# Shaping a minibinder for an ArnR1-like winged helix protein

A threonine near the start of a helix offers both a hydrogen-bonding hydroxyl and a small greasy methyl group, beside a patch of phenylalanines, leucines and isoleucines. This site belongs to our target, an ArnR1-like winged helix-turn-helix domain-containing protein from Nitrososphaerota. Nothing here is measured: all structures and binding effects are computational predictions.

Target sequence: MKYRSRTDIFASILQSANNPKGVGITTIMYKSFLSHYQLKKYLSIMLENDLIKLEAEEHLYKITEKGLRFLQLFSNINELIDTTKEYNI

Starting binder, 72 residues: QEEEEEALEKAIEALAALIEKFAKKSGGKNSTSSKKIRAAPILLARAKKTKDKKIKKELIDEALLIIIKAID

Folding the sequences together gives this model.
């Protein structure tokens, strides 16, 4: 895991938070390999853009419908890039 | 190497098609979202010209973010 673009990191966070009951910040930190400081920065941007939501009562993060659409777009674009690489050995 | 560049070019073209779809929807609403979406083609044009795969991916990422902001 040498380099991750900003949207690679967003996707990792959303995948880590893909739980119907929501996911706490500590679990997201472990699954996405981010420090607390880095994760709070990315979460702020993602909340502002409605990719993720915070259920304040339980301090749990949930992926939004817009976040799911983002993951689908991200996967489609990366499949075009990575599929060529995988099948071309 | 050449096939990896071809895949990136196809990804750029797919994004350009999506942007055109969203621009038509946003244009009908006459919103600031249609102005924001217009920055994405500029980023994709730069991605086409850049030979550095890392920079291509970064420009594609920025375009994705603009599209996501526009679909709000």
């Amino acid at each position: 895991m040498k380099y991750r673009s900003r949207t690679d990191i967003f996707a990792s966070i959303l995948q880590s938070a893909n739980n119907p009951k929501g996911v706490g910040i500590t679990t997201i930190m472990y699954k996405s390999f981010l420090s607390h400081y880095q994760l709070k920065k990315y979460l702020s941007i993602m909340l502002e853009n409605d990719l993720i939501k915070l259920e304040a009562e339980e301090h749990l993060y949930k992926i939004t419908e817009k976040g799911l659409r983002f993951l689908q777009l991200f996967s489609n674009i990366n499949e075009l890039i990575d599929t060529t690489k995988e099948y071309n050995i | 190497q050449e096939e990896e560049e071809e895949a990136l070019e196809k990804a750029i073209e797919a994004l350009a098609a999506l942007i055109e779809k969203f621009a038509k929807k946003s244009g009908g609403k006459n919103s600031t979202s249609s102005k924001k979406i217009r920055a994405a083609p500029i980023l994709l044009a730069r991605a086409k010209k850049t030979k550095d795969k890392k920079i291509k991916k970064e420009l594609i990422d920025e375009a994705l973010l603009i599209i996501i902001k526009a679909i709000d």

Initially, the binder's first helix lies against target L73, I77 and I81, while its third runs from target Y3, S5 and T7 across to K66 and F70. Each design is compared with the working design, the best so far. Residues belong to the binder unless marked as the target's.

## Design 1: I68->D

How does I68->D alter predicted recognition of the target?

Prediction: Recognition worsens. In helix 3, I68 rests against target L51 and F70 and makes a backbone hydrogen bond to target K66. The variant has no reliable pose, probably because a carboxylate is costly to bury among nonpolar side chains. I68 stays.

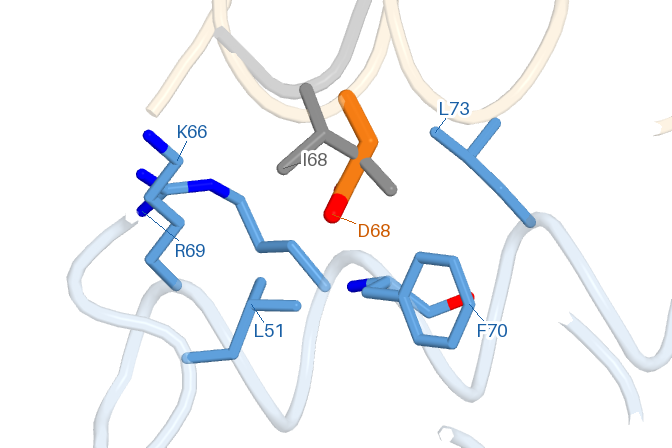
I68->D overlaid on the earlier pose, with the old side chain gray, the new one orange and target residues including L51, K66 and F70 blue. In every panel, a dashed line is a polar contact in that particular model; a bond that most other predictions lack is treated as absent in the text.

## Design 2: E4->Q

Would adopting E4->Q improve our modelled hit?

Prediction: Yes, an improvement. In helix 1, E4 only grazes target T84, and Q4 has no lasting contact. Elsewhere, L44 gains packing against target I77 and K57 a hydrogen bond to target N78, so the benefit of removing the charge seems indirect. This becomes the working design.

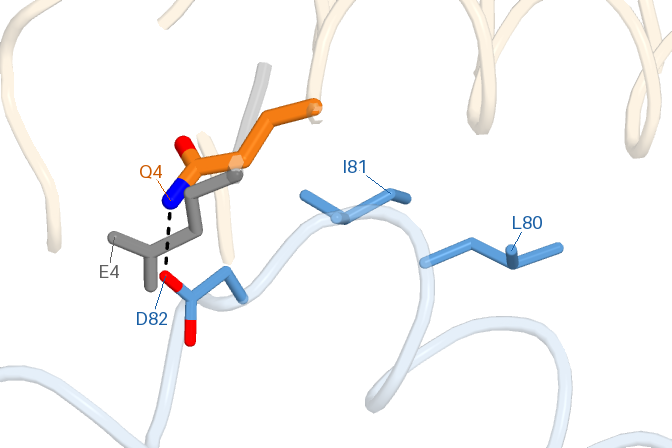
E4->Q near target L80, I81 and D82, with the earlier binder overlaid on the variant's pose.

## Design 3: A7->V/K56->I/K57->E

After A7->V/K56->I/K57->E, is the binder expected to attach better?

Prediction: No, it attaches far less well. A7 has no stable contact in the working design, but in helix 3, K56 leans on target I81, and K57 forms a salt bridge with target D8 and a hydrogen bond to target N78. The variant cannot be placed with confidence and is dropped. Charge reversal beside target D8 is a plausible but unisolated cause.

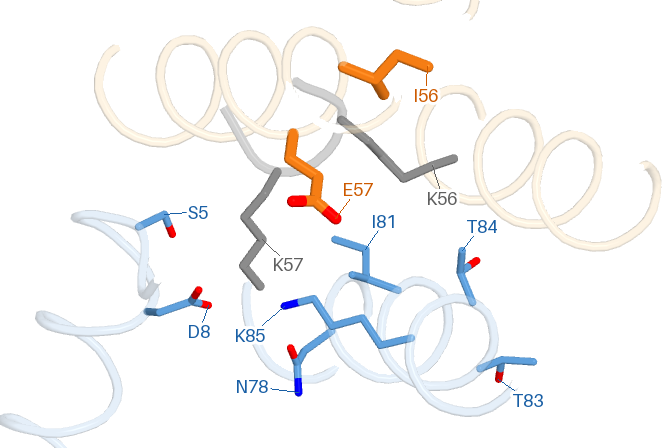
K56->I/K57->E with target D8, N78 and I81.

## Design 4: L15->I/F22->I/K57->V

Is predicted binding enhanced by L15->I/F22->I/K57->V?

Prediction: No, diminished. In helix 1, position 15 still meets target I77, but position 22 loses target R69. V57 touches target Y3 in place of lysine's polar links to target D8 and N78. The binder shifts, separating L44, I60 and L64 from target I81, I77 and F74 as a group. No single mutation can be blamed, and none is kept.

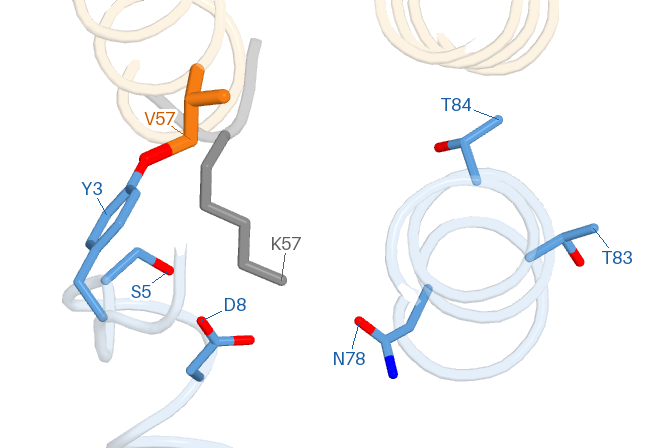
K57->V with target Y3, D8 and N78.

## Design 5: A7->R/A14->L

Is A7->R/A14->L computed to bind more strongly than the working design?

Prediction: No, far more weakly. Neither helix 1 alanine holds a steady contact, and the variant has no dependable pose, so the contacts leave this loss unexplained. Both alanines stay.

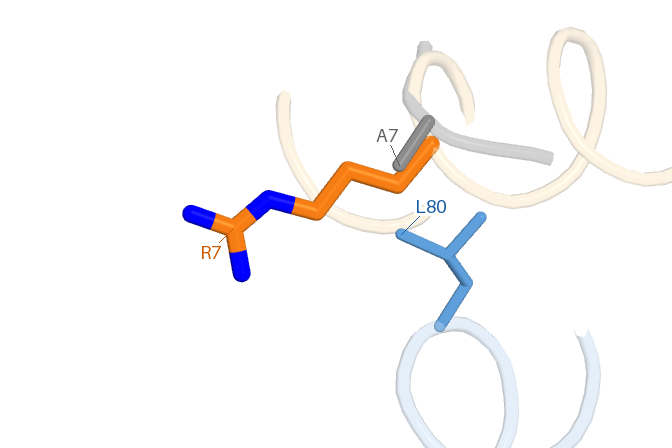
A7->R beside target L80.

## Design 6: L15->M/D72->Y

What does L15->M/D72->Y do to modelled recognition?

Prediction: Recognition worsens sharply. L15 sits against target I77, while the terminal D72 brushes target K66 and R69. No convincing pose remains. Flexible methionine may fit less snugly, or tyrosine may suit those basic neighbours less than aspartate does. The pair is discarded.

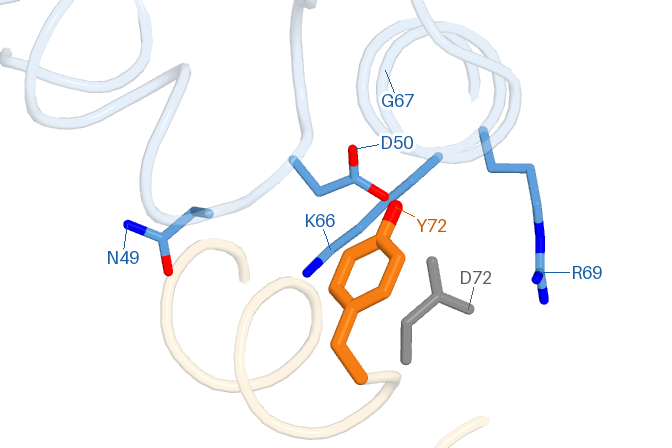
D72->Y overlaid on the earlier pose, near target N49, K66 and R69.

## Design 7: Q4->E/F22->I

Would switching to Q4->E/F22->I be a predicted step forward?

Prediction: No, a setback. Q4 has no regular partner, F22 lies against target R69, and the variant's placement is uncertain. It undoes the helpful mutation of design 2 and removes an aromatic contact, and either could contribute. The working design stands.

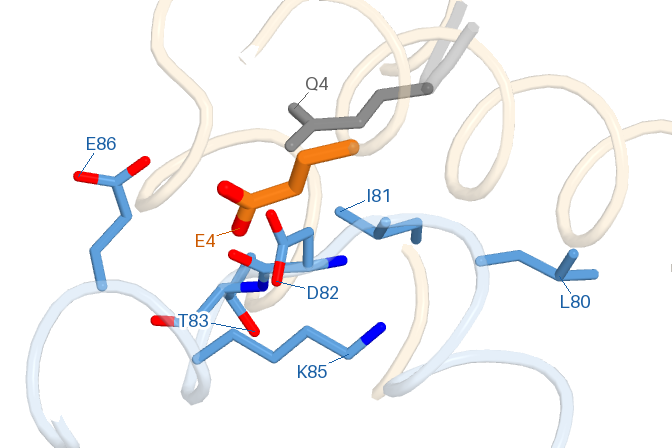
Q4->E overlaid on the earlier pose, near target D82, K85 and E86.

## Design 8: D61->E

Should we expect better attachment after D61->E?

Prediction: No, much poorer attachment. In helix 3, D61 nestles against target S5 and T7, hydrogen bonding to both and to the backbone of target R6 and T7. Glutamate keeps the charge yet yields no reliable pose. Its extra methylene probably pushes the carboxylate out of register with the start of the target helix. D61 stays.

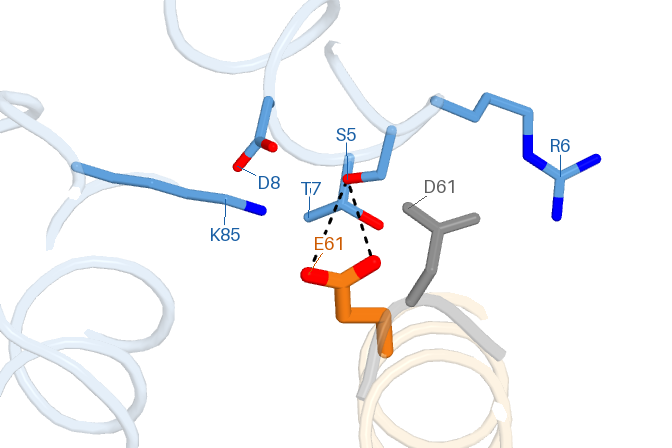
D61->E with target S5, R6, T7 and D8.

## Design 9: D61->E/D72->N

Does D61->E/D72->N enhance computed binding?

Prediction: No, it is greatly diminished. The mutations alter both the hydrogen-bonding partner of target S5 and T7 and the light terminal contact with target K66 and R69. No trustworthy pose emerges, and neither is kept. Given design 8, D61->E could account for the loss alone.

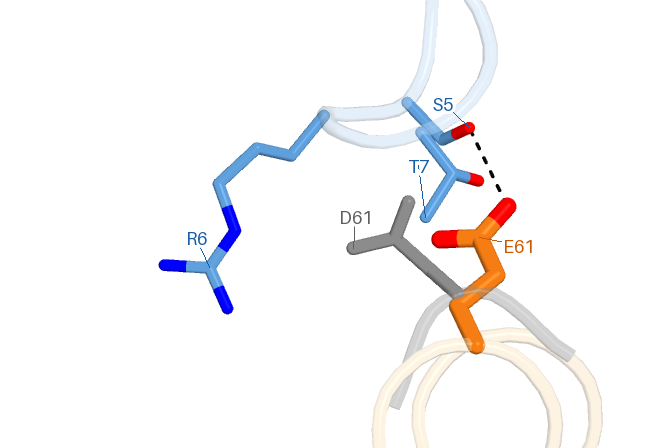
D61->E with target S5, R6 and T7.

## Design 10: K54->H

Is the K54->H variant a stronger predicted binder?

Prediction: No, weaker. Neither side chain at this helix 3 position contacts the target steadily. However, the binder moves: L44 leaves target I77, and D61 loses its packing on target S5 and its hydrogen bond to the backbone of target T7. These indirect losses may explain the decline. The mutation is dropped.

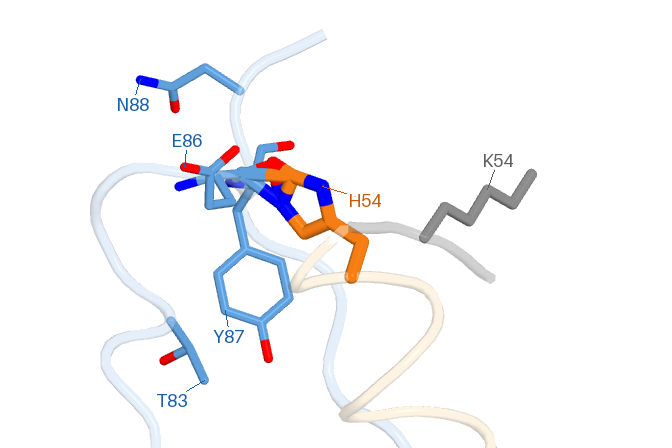
K54->H near target E86, Y87 and N88, with the earlier binder overlaid on the variant's pose.

## Design 11: L44->K/K54->M

How does L44->K/K54->M change predicted recognition?

Prediction: Recognition improves. In helix 2, L44 touches target I77 and I81, whereas K44 has no steady partner, nor does position 54 before or after. The binder resettles, bringing A11 onto target I81 and moving L64 from target I77 to L73, while K57 loses target D8 and N78. The new seating may outweigh those losses. Both mutations enter the working design.

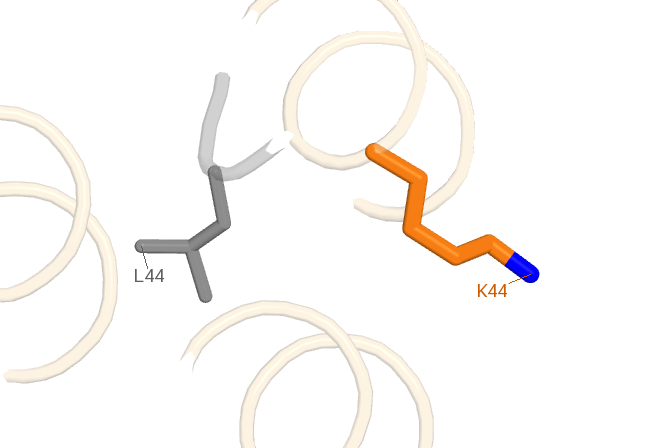
L44->K, with the earlier binder overlaid on the variant's pose and no target residue near enough to draw.

## Design 12: L15->Y/D61->T/I67->Y

Would taking L15->Y/D61->T/I67->Y improve our modelled hit?

Prediction: No, a large setback. L15 contacts target L73 and I77, I67 also meets target L73, and D61 hydrogen bonds to target S5 and T7. The variant finds no credible pose and is discarded. The tyrosines may crowd the hydrophobic seam, and threonine lacks the carboxylate, but these effects cannot be separated.

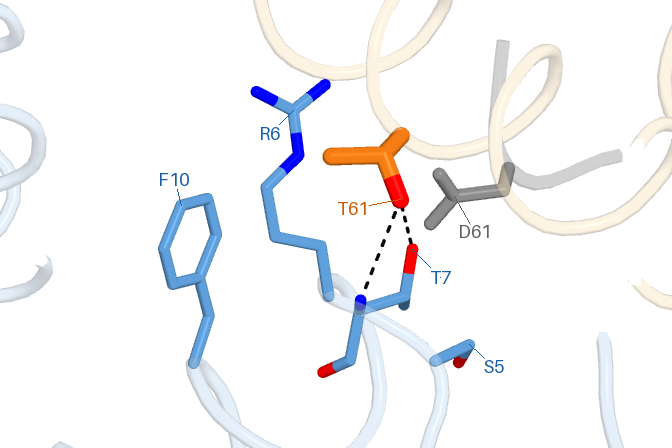
D61->T with target S5, R6, T7 and F10.

## Design 13: A7->R/K10->L

With A7->R/K10->L, is the binder predicted to attach better?

Prediction: Yes, it attaches better. In helix 1, A7 touches only target I81. R7 also reaches target T83 and hydrogen bonds to the backbone of target L80 and D82, a natural role for a long hydrogen-bond donor. Position 10 skims target L80 either way, and A11 loses target I81.

Both mutations are carried forward. A7->R also appears in the much poorer design 5, so its value may depend on the accompanying mutation or the binder's seating.

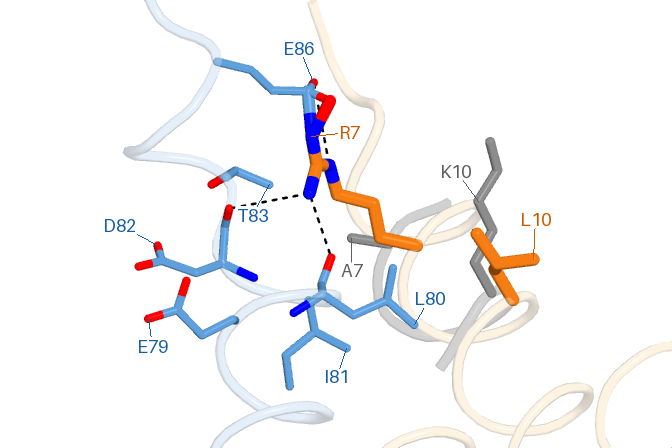
A7->R/K10->L with target L80, I81, D82 and T83.

## Design 14: Q1->S/K53->P/M54->Q

Is modelled binding enhanced by Q1->S/K53->P/M54->Q?

Prediction: Yes, enhanced. None of the old residues, at the N terminus and early in helix 3, holds on to the target. Of the new ones, only Q54 makes a glancing contact, with target Y3. The contacts do not explain the gain. All three join the working design.

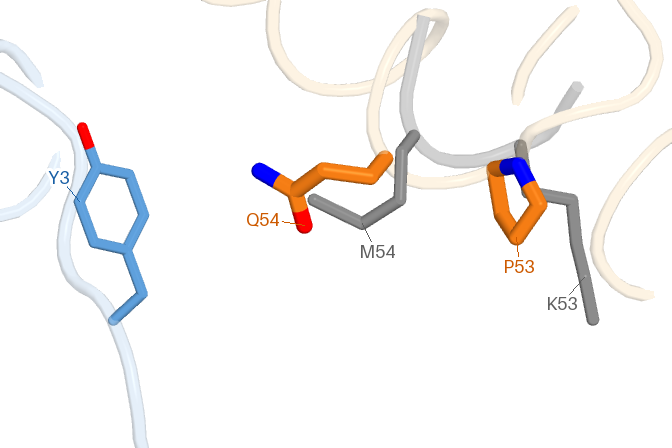
K53->P/M54->Q with target Y3.

## Design 15: A11->F/L18->I

Is A11->F/L18->I expected to make a stronger binder?

Prediction: No, a much weaker one. Along helix 1, A11 fits against target I77 and L18 against target L73. The variant has no well-defined placement. Phenylalanine may overfill the alanine's space, and isoleucine's branching may disturb the leucine's fit. Neither is kept.

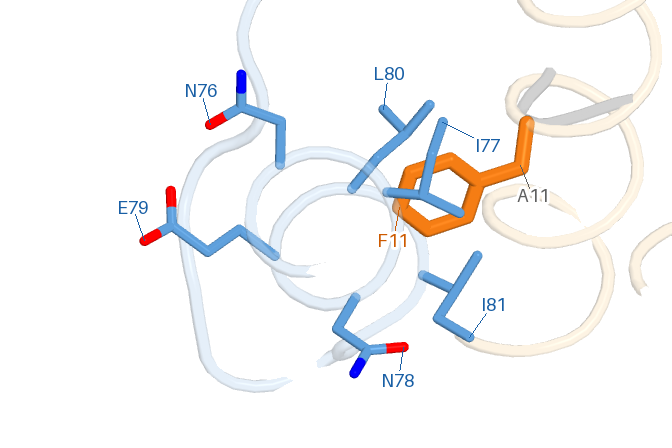
A11->F overlaid on the earlier pose, near target I77, L80 and I81.

## Design 16: I68->L

How does I68->L affect computed recognition?

Prediction: Recognition is essentially unchanged. Like isoleucine, leucine sits among target F10, N49, L51 and F70 and keeps the backbone hydrogen bond to target K66. With design 1, this suggests that the pocket needs hydrophobic bulk more than a particular branching. I68 stays.

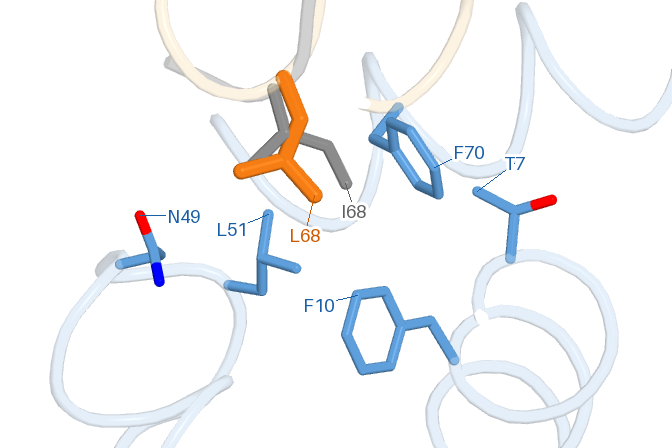
I68->L with target F10, N49, L51 and F70.

## Design 17: L64->D/K69->L/D72->E

Would moving to L64->D/K69->L/D72->E be a predicted improvement?

Prediction: No, a major setback. In helix 3, L64 lies among target T7, F70, L73 and F74. K69 grazes target N49, and D72 makes a backbone hydrogen bond to target R69. The variant lacks a reliable pose and is dropped. Burying a charge at position 64 is the likeliest cause, though it is not tested alone.

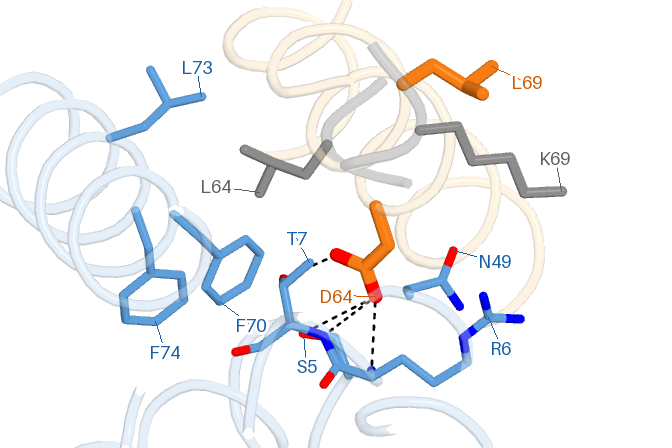
L64->D/K69->L with target T7, N49, F70, L73 and F74.

## Design 18: I68->L/D72->N

Does the modelled binder attach better after I68->L/D72->N?

Prediction: No, about as before. L68 again preserves isoleucine's contacts. N72 gives up the backbone hydrogen bond to target R69 and just brushes target K66, suggesting that this bond and the aspartate's charge matter little. The working design stands.

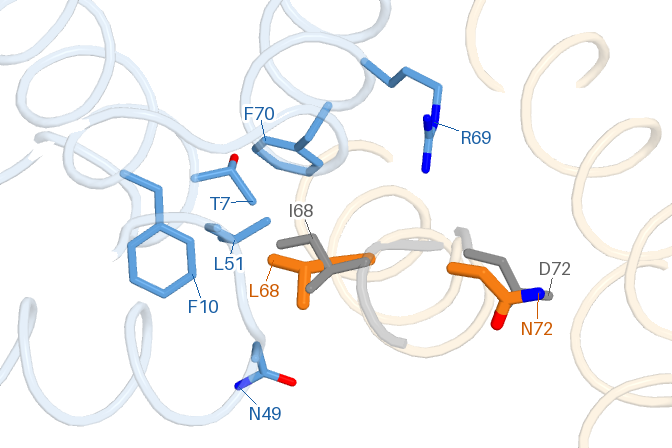
I68->L/D72->N with target F10, L51, R69 and F70.

## Design 19: A14->L/S31->P

Does A14->L/S31->P enhance predicted binding?

Prediction: No, it is essentially unaltered. A14 has no lasting contact, and L14 scarcely reaches target L80. Position 31, in helix 2, has no steady partner as either residue. Both positions appear peripheral here, and neither mutation is adopted.

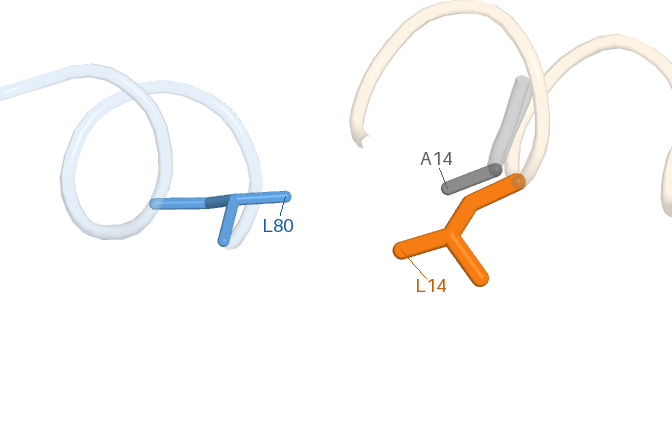
A14->L beside target L80.

## The resulting binder

The best overall is design 14, predicted to be far better than the start, with a confidently modelled interface. It carries Q1->S/E4->Q/A7->R/K10->L/L44->K/K53->P/K54->Q.

Final sequence: SEEQEERLELAIEALAALIEKFAKKSGGKNSTSSKKIRAAPILKARAKKTKDPQIKKELIDEALLIIIKAID

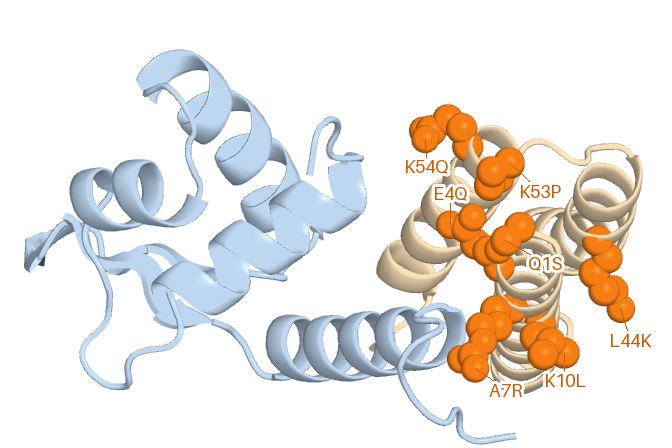
The whole final complex, with the target pale blue, the binder pale orange and side chains that differ from the start as orange spheres.

## What this target wants

The predictions favor aspartate at binder position 61, hydrogen bonding to target S5 and T7. Beside it, they favor aliphatic side chains: L64 against target F70, L73 and F74, and isoleucine or leucine at 68 against target F10, L51 and F70. Binder L65, I67 and I71 extend this surface.

On helix 1, they favor retaining a small A11 and leucines at 8, 15 and 18 along target L73, I77 and I81. Binder R7, introduced together with L10, adds hydrogen bonding to the target backbone at the edge. Positions with little direct contact also matter, as the preference for glutamine over glutamate at 4 shows.

The predictions argue against lengthening D61 or placing an acid at 68. Less certainly, because those mutations come in combinations, they also disfavor an acid at 64 and bulky aromatics at 11, 15 or 67.